# A minibinder against a Paracoccaceae NAD(P)H-binding protein

The target was an NAD(P)H-binding protein from Paracoccaceae.

Target sequence: MTKQNLVIFGASGNCGQWAVKSAIAQGYNVRVLIRPGSKADFPDGVEIMHGDVVDAQTVDRAVQGQGAVLSCLGIKRKSASNPWSPVVSPVDLAEQSAKNIVAAMKRHGVERVVSISAAGVAESWSQINPVMRFLVKSSNVSVAYHDLAKMEQVYKDSGLDSLALRPVTLVDGEATGDARIVERYRLSSKINRADVGHYMVEAITRKSPYSAPAEMISAT

Starting binder: DKEKRKEVDEKFKKIEQLMFKIAETIENNGGDTEEIDKLVEEIKKLLIEVIKILAEMGESLFPEED

Structure prediction before any mutation:
């Protein structure tokens, strides 16, 4: 089979690492862009580039020669498990990286991008449970939601073939194949990080163009 | 593991009850800010406990970092 080229941003993150594994399993030539201080490790054969997604020139080089883009980026808090801990990355990391990615994609004739957002971003706010609304509004998770909403708008306004995935509660485990579009994020809704990665890579093969700019996904 | 799931479910139910009580307070008296503040603080404490338990089980309610 002829291998296709796929660049993955945010590949060192939990969902990003699963996206890399799925892309390899599906026969893609995988390129990743990771920051110089990252300790992330990848299977043999992955092309590793070093740089920061907020650097437009670095992103431009990363996208060159690629057939599609996956983006698994998000802001960083001092404590990943504490939603009230302070943000320690640029507060607009996802938005700014999306602008760089779009510019690079247009320059190099790359038309398709699949990104990770979150359930409740933008118009999906009315589809999430009240406990989650309280959590977001009362904490620094709101910074992430605002940034992701701006990221989604950048891709939507680009004219490129873009899909933003809005996963529900993320959990550990192997891919189950059960990820599907849902209309509500309930407290019981769950999706394996492996299924997010798998669903993301499988979306690359869909008919062009995507039928909607975003999908809320759950395995339950 | 089943015990942790039960504890999380119970705490979510309590949080929902407190959120309902906030809504009733707003409707009945235009919002008694002192009572609402107490209820908000109780919800935050319960959420901290829930999130800690979920993290022990490898679960996250919110977007993850790259």
């Amino acid at each position: 089979m002829t291998k296709q080229n796929l660049v993955i941003f945010g590949a060192s993150g939990n969902c990003g690492q699963w996206a890399v594994k799925s892309a390899i399993a599906q026969g893609y030539n995988v390129r990743v862009l990771i920051r110089p201080g990252s300790k992330a490790d990848f299977p043999d054969g992955v092309e590793i580039m070093h740089g920061d997604v907020v650097d437009a020139q670095t992103v431009d080089r990363a996208v060159q020669g690629q057939g599609a883009v996956l983006s698994c980026l998000g802001i960083k808090r001092k404590s990943a498990s504490n939603p009230w801990s302070p943000v320690v990355s640029p507060v607009d990391l996802a938005e700014q990286s999306a602008k760089n990615i779009v510019a690079a994609m247009k320059r190099h004739g790359v038309e398709r991008v699949v990104s990770i957002s979150a359930a409740g971003v933008a118009e999906s706010w009315s589809q999430i449970n009240p406990v989650m609304r309280f959590l977001v509004k009362s904490s620094n998770v709101s910074v992430a939601y605002h940034d992701l909403a701006k990221m989604e708008q950048v891709y939507k306004d680009s004219g490129l073939d873009s899909l933003a995935l809005r996963p529900v509660t993320l959990v550990d485990g192997e891919a189950t194949g059960d990820a599907r579009i849902v209309e509500r994020y309930r407290l019981s809704s769950k999706i394996n990080r492996a299924d997010v990665g798998h669903y993301m890579v499988e979306a690359i093969t869909r008919k062009s163009p995507y039928s909607a700019p975003a999908e809320m996904i759950s395995a339950t | 593991d089943k015990e942790k799931r039960k504890e999380v479910d119970e705490k979510f139910k309590k949080i929902e009850q407190l959120m309902f009580k906030i809504a009733e307070t707003i409707e009945n008296n235009g919002g008694d800010t002192e009572e609402i503040d107490k209820l908000v603080e109780e919800i935050k404490k319960l959420l901290i406990e829930v999130i800690k338990i979920l993290a022990e089980m490898g679960e996250s309610l919110f977007p993850e970092e790259d």

All structures and binding outcomes described here are predictions, computed rather than measured.

## The two binder helices

The first candidate, M19F in binder helix 1, was disfavored by the calculation. Methionine had rested against the target's P130, V131 and F134, whereas phenylalanine kept V131 and F134 but lost P130. The patch is hydrophobic, so the likely problem was shape, with a rigid ring fitting less well than a flexible chain. The starting sequence remained the working design.

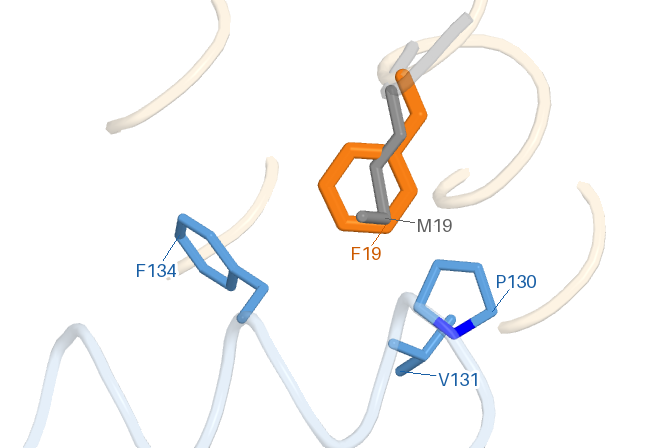
M19F beside target P130, V131 and F134, with the old side chain gray, the new one orange and target residues blue. These views use one predicted model apiece and draw its polar contacts as dashes; only those that persist from model to model count as bonds in the text.

I51N, in helix 2, made no appreciable difference and was not kept. Isoleucine had lain against target S81, P83 and L135, which asparagine only grazed. Elsewhere, binder E64 gained a hydrogen bond to the backbone of target C15. The hydrophobic contact at position 51 appeared dispensable.

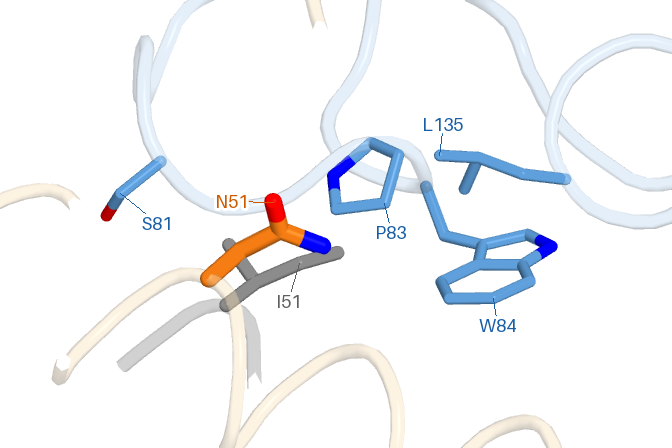
I51N with target S81, P83, W84 and L135.

## The C-terminal tail and the helices behind it

The calculation was indifferent to E65Q, in the binder's tail. Glutamate had contacted target K76 and A80 and hydrogen-bonded to the R77 backbone. Glutamine lay against target G74 instead, while binder E64 picked up a hydrogen bond to target N14. The tail may simply have traded one set of contacts for another, and E65 stayed.

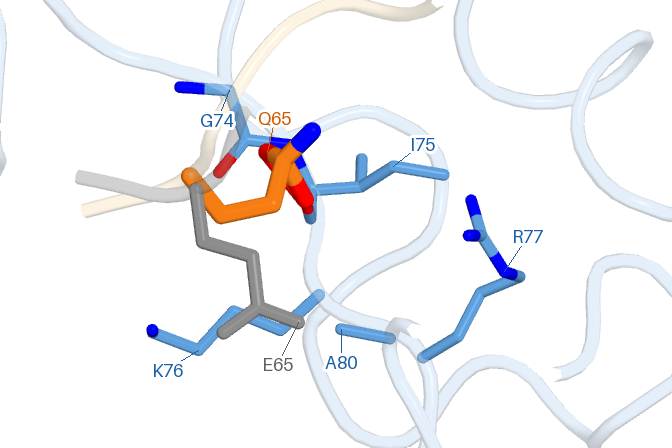
E65Q with target G74, I75, K76, R77 and A80.

Combining V40I and A55V in helix 2 with L61M and D66F in the tail also gave a neutral result. I40 met target F134 as valine had, and V55 reached target S81, where alanine had made no lasting contact. M61 kept target M132 and a backbone hydrogen bond to Y185 but lost L135 and T169. F66 extended the aspartate's contact with target G10 to R35, L73 and L93. The added hydrophobic contact brought no net benefit, and none of these mutations was retained.

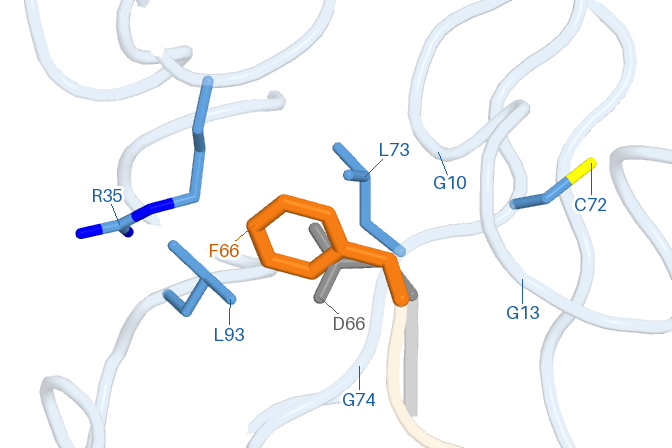
D66F with target residues including G10, R35, L73 and L93.

A candidate carrying K44L and L47M in helix 2, with S60H and D66H in the tail, was strongly disfavored. It could not be placed reliably on the target, so its new contacts are unknown. In the working design, K44 had lain along target W84, and L47 against W84, F134 and L135. S60 had made a main-chain hydrogen bond with target L170, and D66 had touched G10. Disturbing helix and tail together may have been too much, but no single mutation can be blamed.

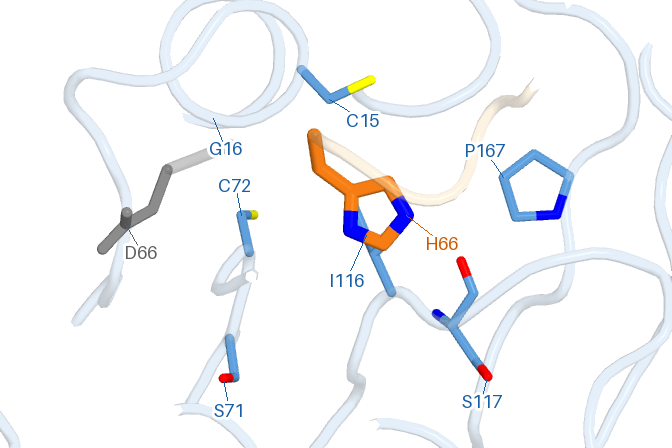
D66H, laid onto the working design's pose, with target residues including C15, C72, I116 and P167.

F12Y and M19R in helix 1, together with K44Q and L47P in helix 2, were also heavily disfavored, again without a trustworthy binding mode. F12 had covered target V131 and L187, and the other three positions had faced the nonpolar surface running from W84 to P130–L135. Arginine would bring a charge to that surface and proline tends to break a helix. Both are plausible causes, though neither was tested alone.

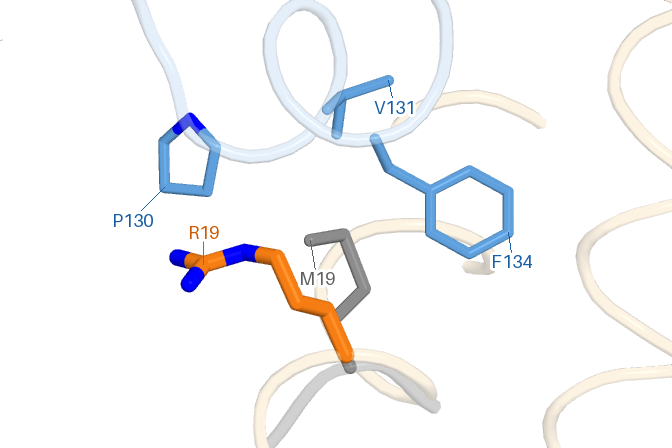
M19R, laid onto the working design's pose, with target P130, V131 and F134.

## The loop leaving helix 2

On its own, L61M was neither favored nor disfavored. Leucine had touched target M132, L135 and T169, with a backbone hydrogen bond to Y185, and methionine retained only M132. The contacts do not explain why that loss cost so little. Leucine stayed.

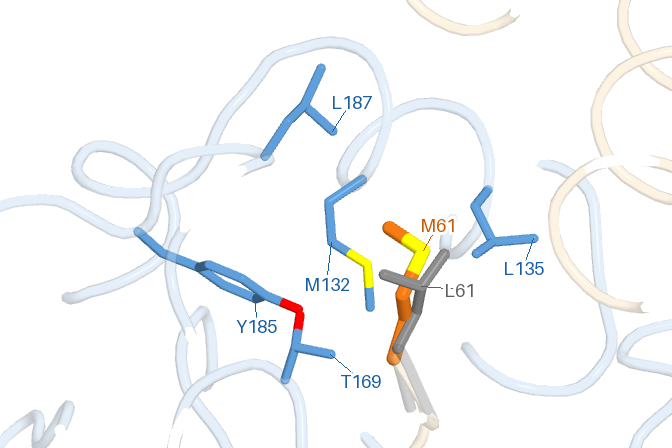
L61M with target M132, L135, T169, Y185 and L187.

G58K, earlier in the same loop, left the prediction essentially unchanged and was set aside. The backbone hydrogen bond to target R193 survived, the lysine lay against target D172, and binder E64 gained a hydrogen bond to the target's C15 backbone. A main-chain bond can outlast a side-chain swap, which probably explains the tolerance.

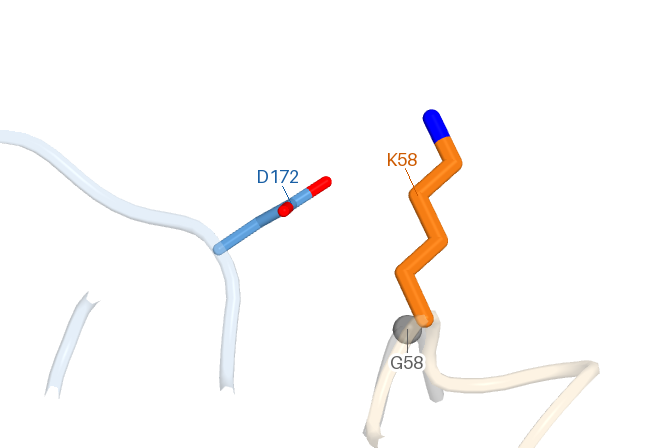
G58K beside target D172.

## Around the target's V131 and F134

E16Q, in helix 1, was likewise neutral and was not adopted. Both glutamate and glutamine only brushed target V131 and L187, so the charge seemed to matter little here.

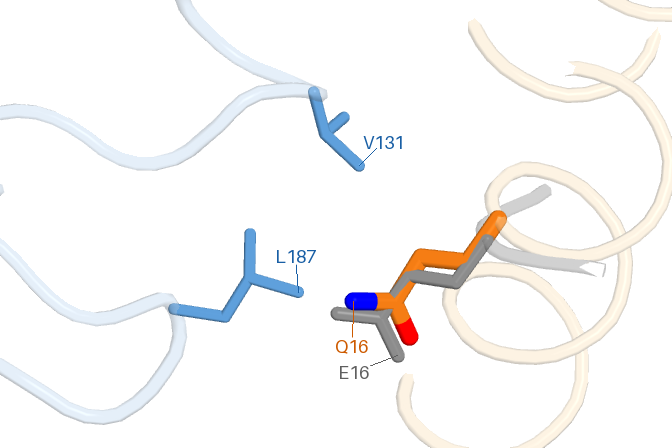
E16Q with target V131 and L187.

The calculation strongly disfavored I15K and M19V in helix 1 combined with S60V and E65Y in the tail. No dependable arrangement of the complex emerged. I15 had shared target V131 with M19, while S60 and E65 had hydrogen-bonded to the target backbone at L170 and R77. A lysine facing V131 and a shorter side chain at 19 could have spoiled the hydrophobic fit, but their effects cannot be separated from the tail changes.

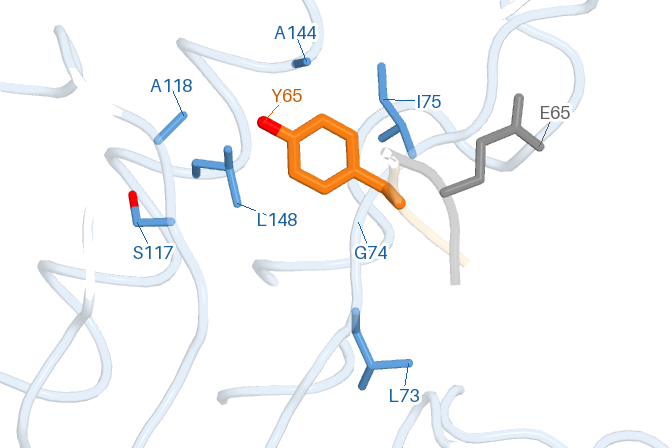
E65Y with target residues including L73, G74, A118 and L148.

M19L was favored by the calculation and became the working design. Leucine touched target P130, V131 and F134, just as methionine had. Elsewhere, binder E16 settled against target L187, E64 gained a hydrogen bond to the target's C15 backbone, and I51 lost target L135. Leucine suits a helix and is less flexible than methionine, so it may have filled the patch more economically, without the bulk of phenylalanine.

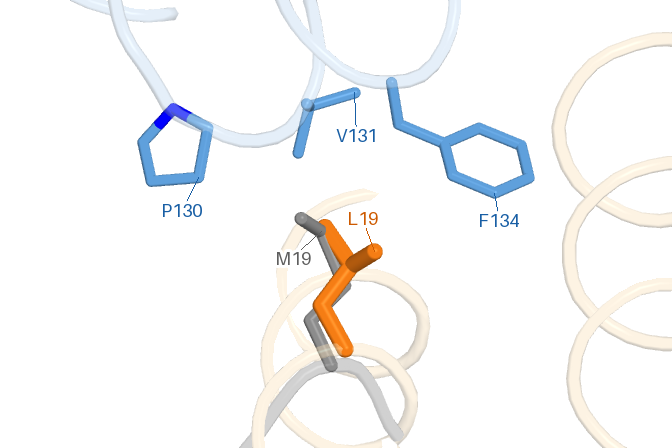
M19L with target P130, V131 and F134.

Against this new working design, F12Y and L19Y in helix 1 with V40Y and I51L in helix 2 were sharply disfavored. Y12 kept target V131 and L187 and Y40 kept F134, but Y19 lost P130 and V131, touching only F134, and L51 held P83 without S81. Binder E65 gained target A80, while E16 lost L187, and G58 and E64 lost hydrogen bonds to the target backbone at D172 and N14. The ring at 19 echoed M19F, although the other mutations may have contributed.

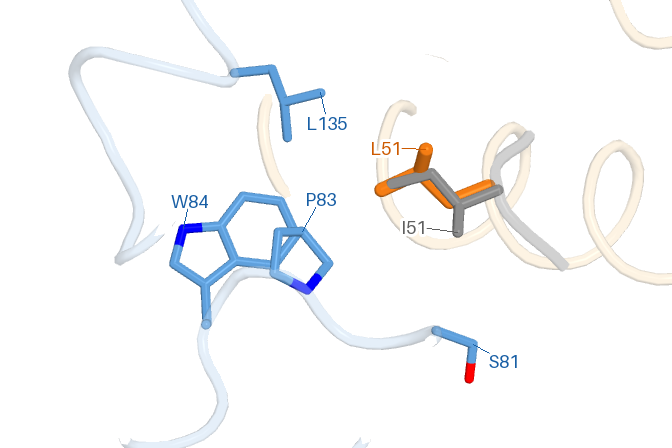
I51L with target S81, P83, W84 and L135.

## Helix 2 and the tip of the tail

V40K and I51N in helix 2, with F62T and D66S in the tail, were favored, and all four joined L19 in the working design. K40 still met target F134, presumably through its aliphatic stem, and N51 kept P83 but not S81. Phenylalanine at 62 had by then been touching target P83, L135 and V141, of which threonine kept V141.

In the M19L design, D66 had contacted target G10, S12 and G13, hydrogen-bonded to S12, G13 and G74, and formed a salt bridge with R35. Serine instead lay against L73, keeping the main-chain bond to G74 and adding another to that backbone. Binder E65 gained target A80 but lost a salt bridge with R77, and K44 lost target F134. With so much given up, the contacts do not explain the gain. I51N had been neutral alone in the starting design, and the other mutations were never isolated.

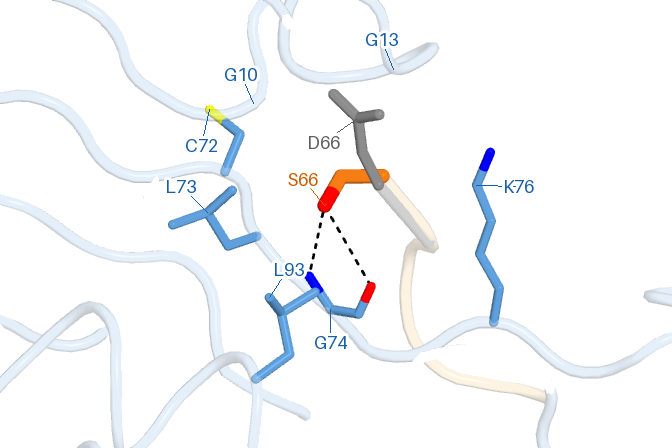
D66S with target residues including G10, G13, L73 and G74.

K52M, in helix 2, had no clear effect and was dropped. Either side chain only skimmed target S81, as expected of a peripheral position, though binder S66 gained a contact with target G10.

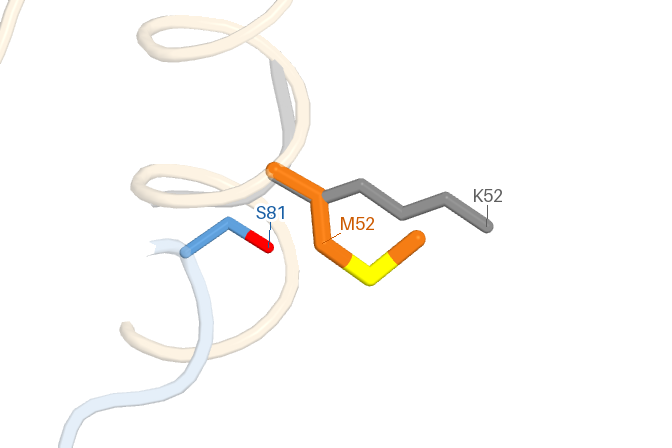
K52M beside target S81.

For N51M, also in helix 2, the calculation showed no preference. Methionine broadened the contact from target P83 to include S81 and L135, while binder E65 lost target A80. As with I51N, the extent of contact here seemed to matter little, and asparagine remained.

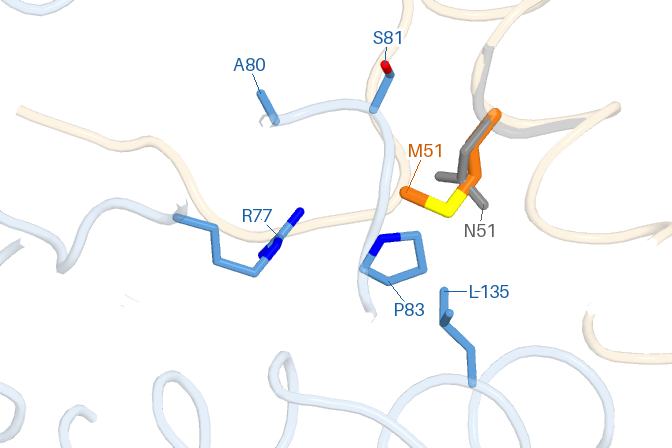
N51M with target R77, A80, S81, P83 and L135.

## What the predictions favor on this target

The best design carried M19L, V40K, I51N, F62T and D66S. The calculation strongly favored it over the start and modelled its interface with confidence.

Final binder: DKEKRKEVDEKFKKIEQLLFKIAETIENNGGDTEEIDKLKEEIKKLLIEVNKILAEMGESLTPEES

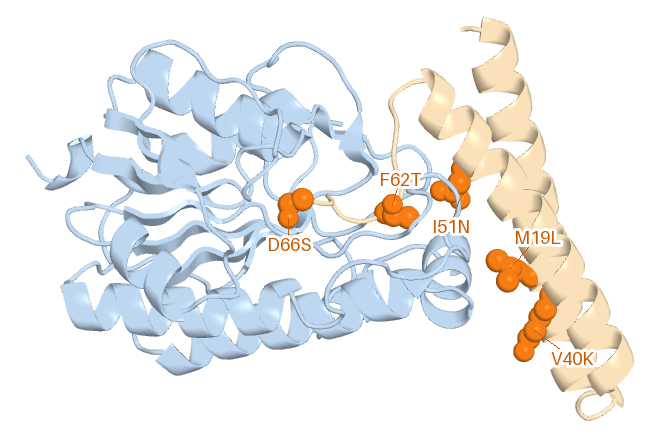
The final complex, with the target pale blue, the binder pale orange and side chains that differ from the start as orange spheres.

The predictions favor a nonpolar helical face. Binder F12, I15 and L19 covered the target's V131 region, while I43, L47, I48 and the lysines at 40 and 44 lay against target F134, L135 and W84. Position 19 gave the clearest lesson, with leucine preferred to methionine and methionine to phenylalanine.

In the tail, the favored design hydrogen-bonded through the main chain of G58, S60 and S66 to target D172, L170 and G74. Binder L61 supplied hydrophobic contact at target M132 and L135, as did P63 at A118, Y145 and L148, and the acidic E64 paired with target R193. Small polar residues served at 62 and 66, while positions 16, 51, 52, 58, 61 and 65 tolerated the single mutations tried.

The predictions argue against an aromatic ring at 19 and show no reward for merely adding hydrophobic contact at the edges. Charges at 15 or 19 and changes at 12, 47 or 60 also deserve caution, though these appeared only in strongly disfavored combinations.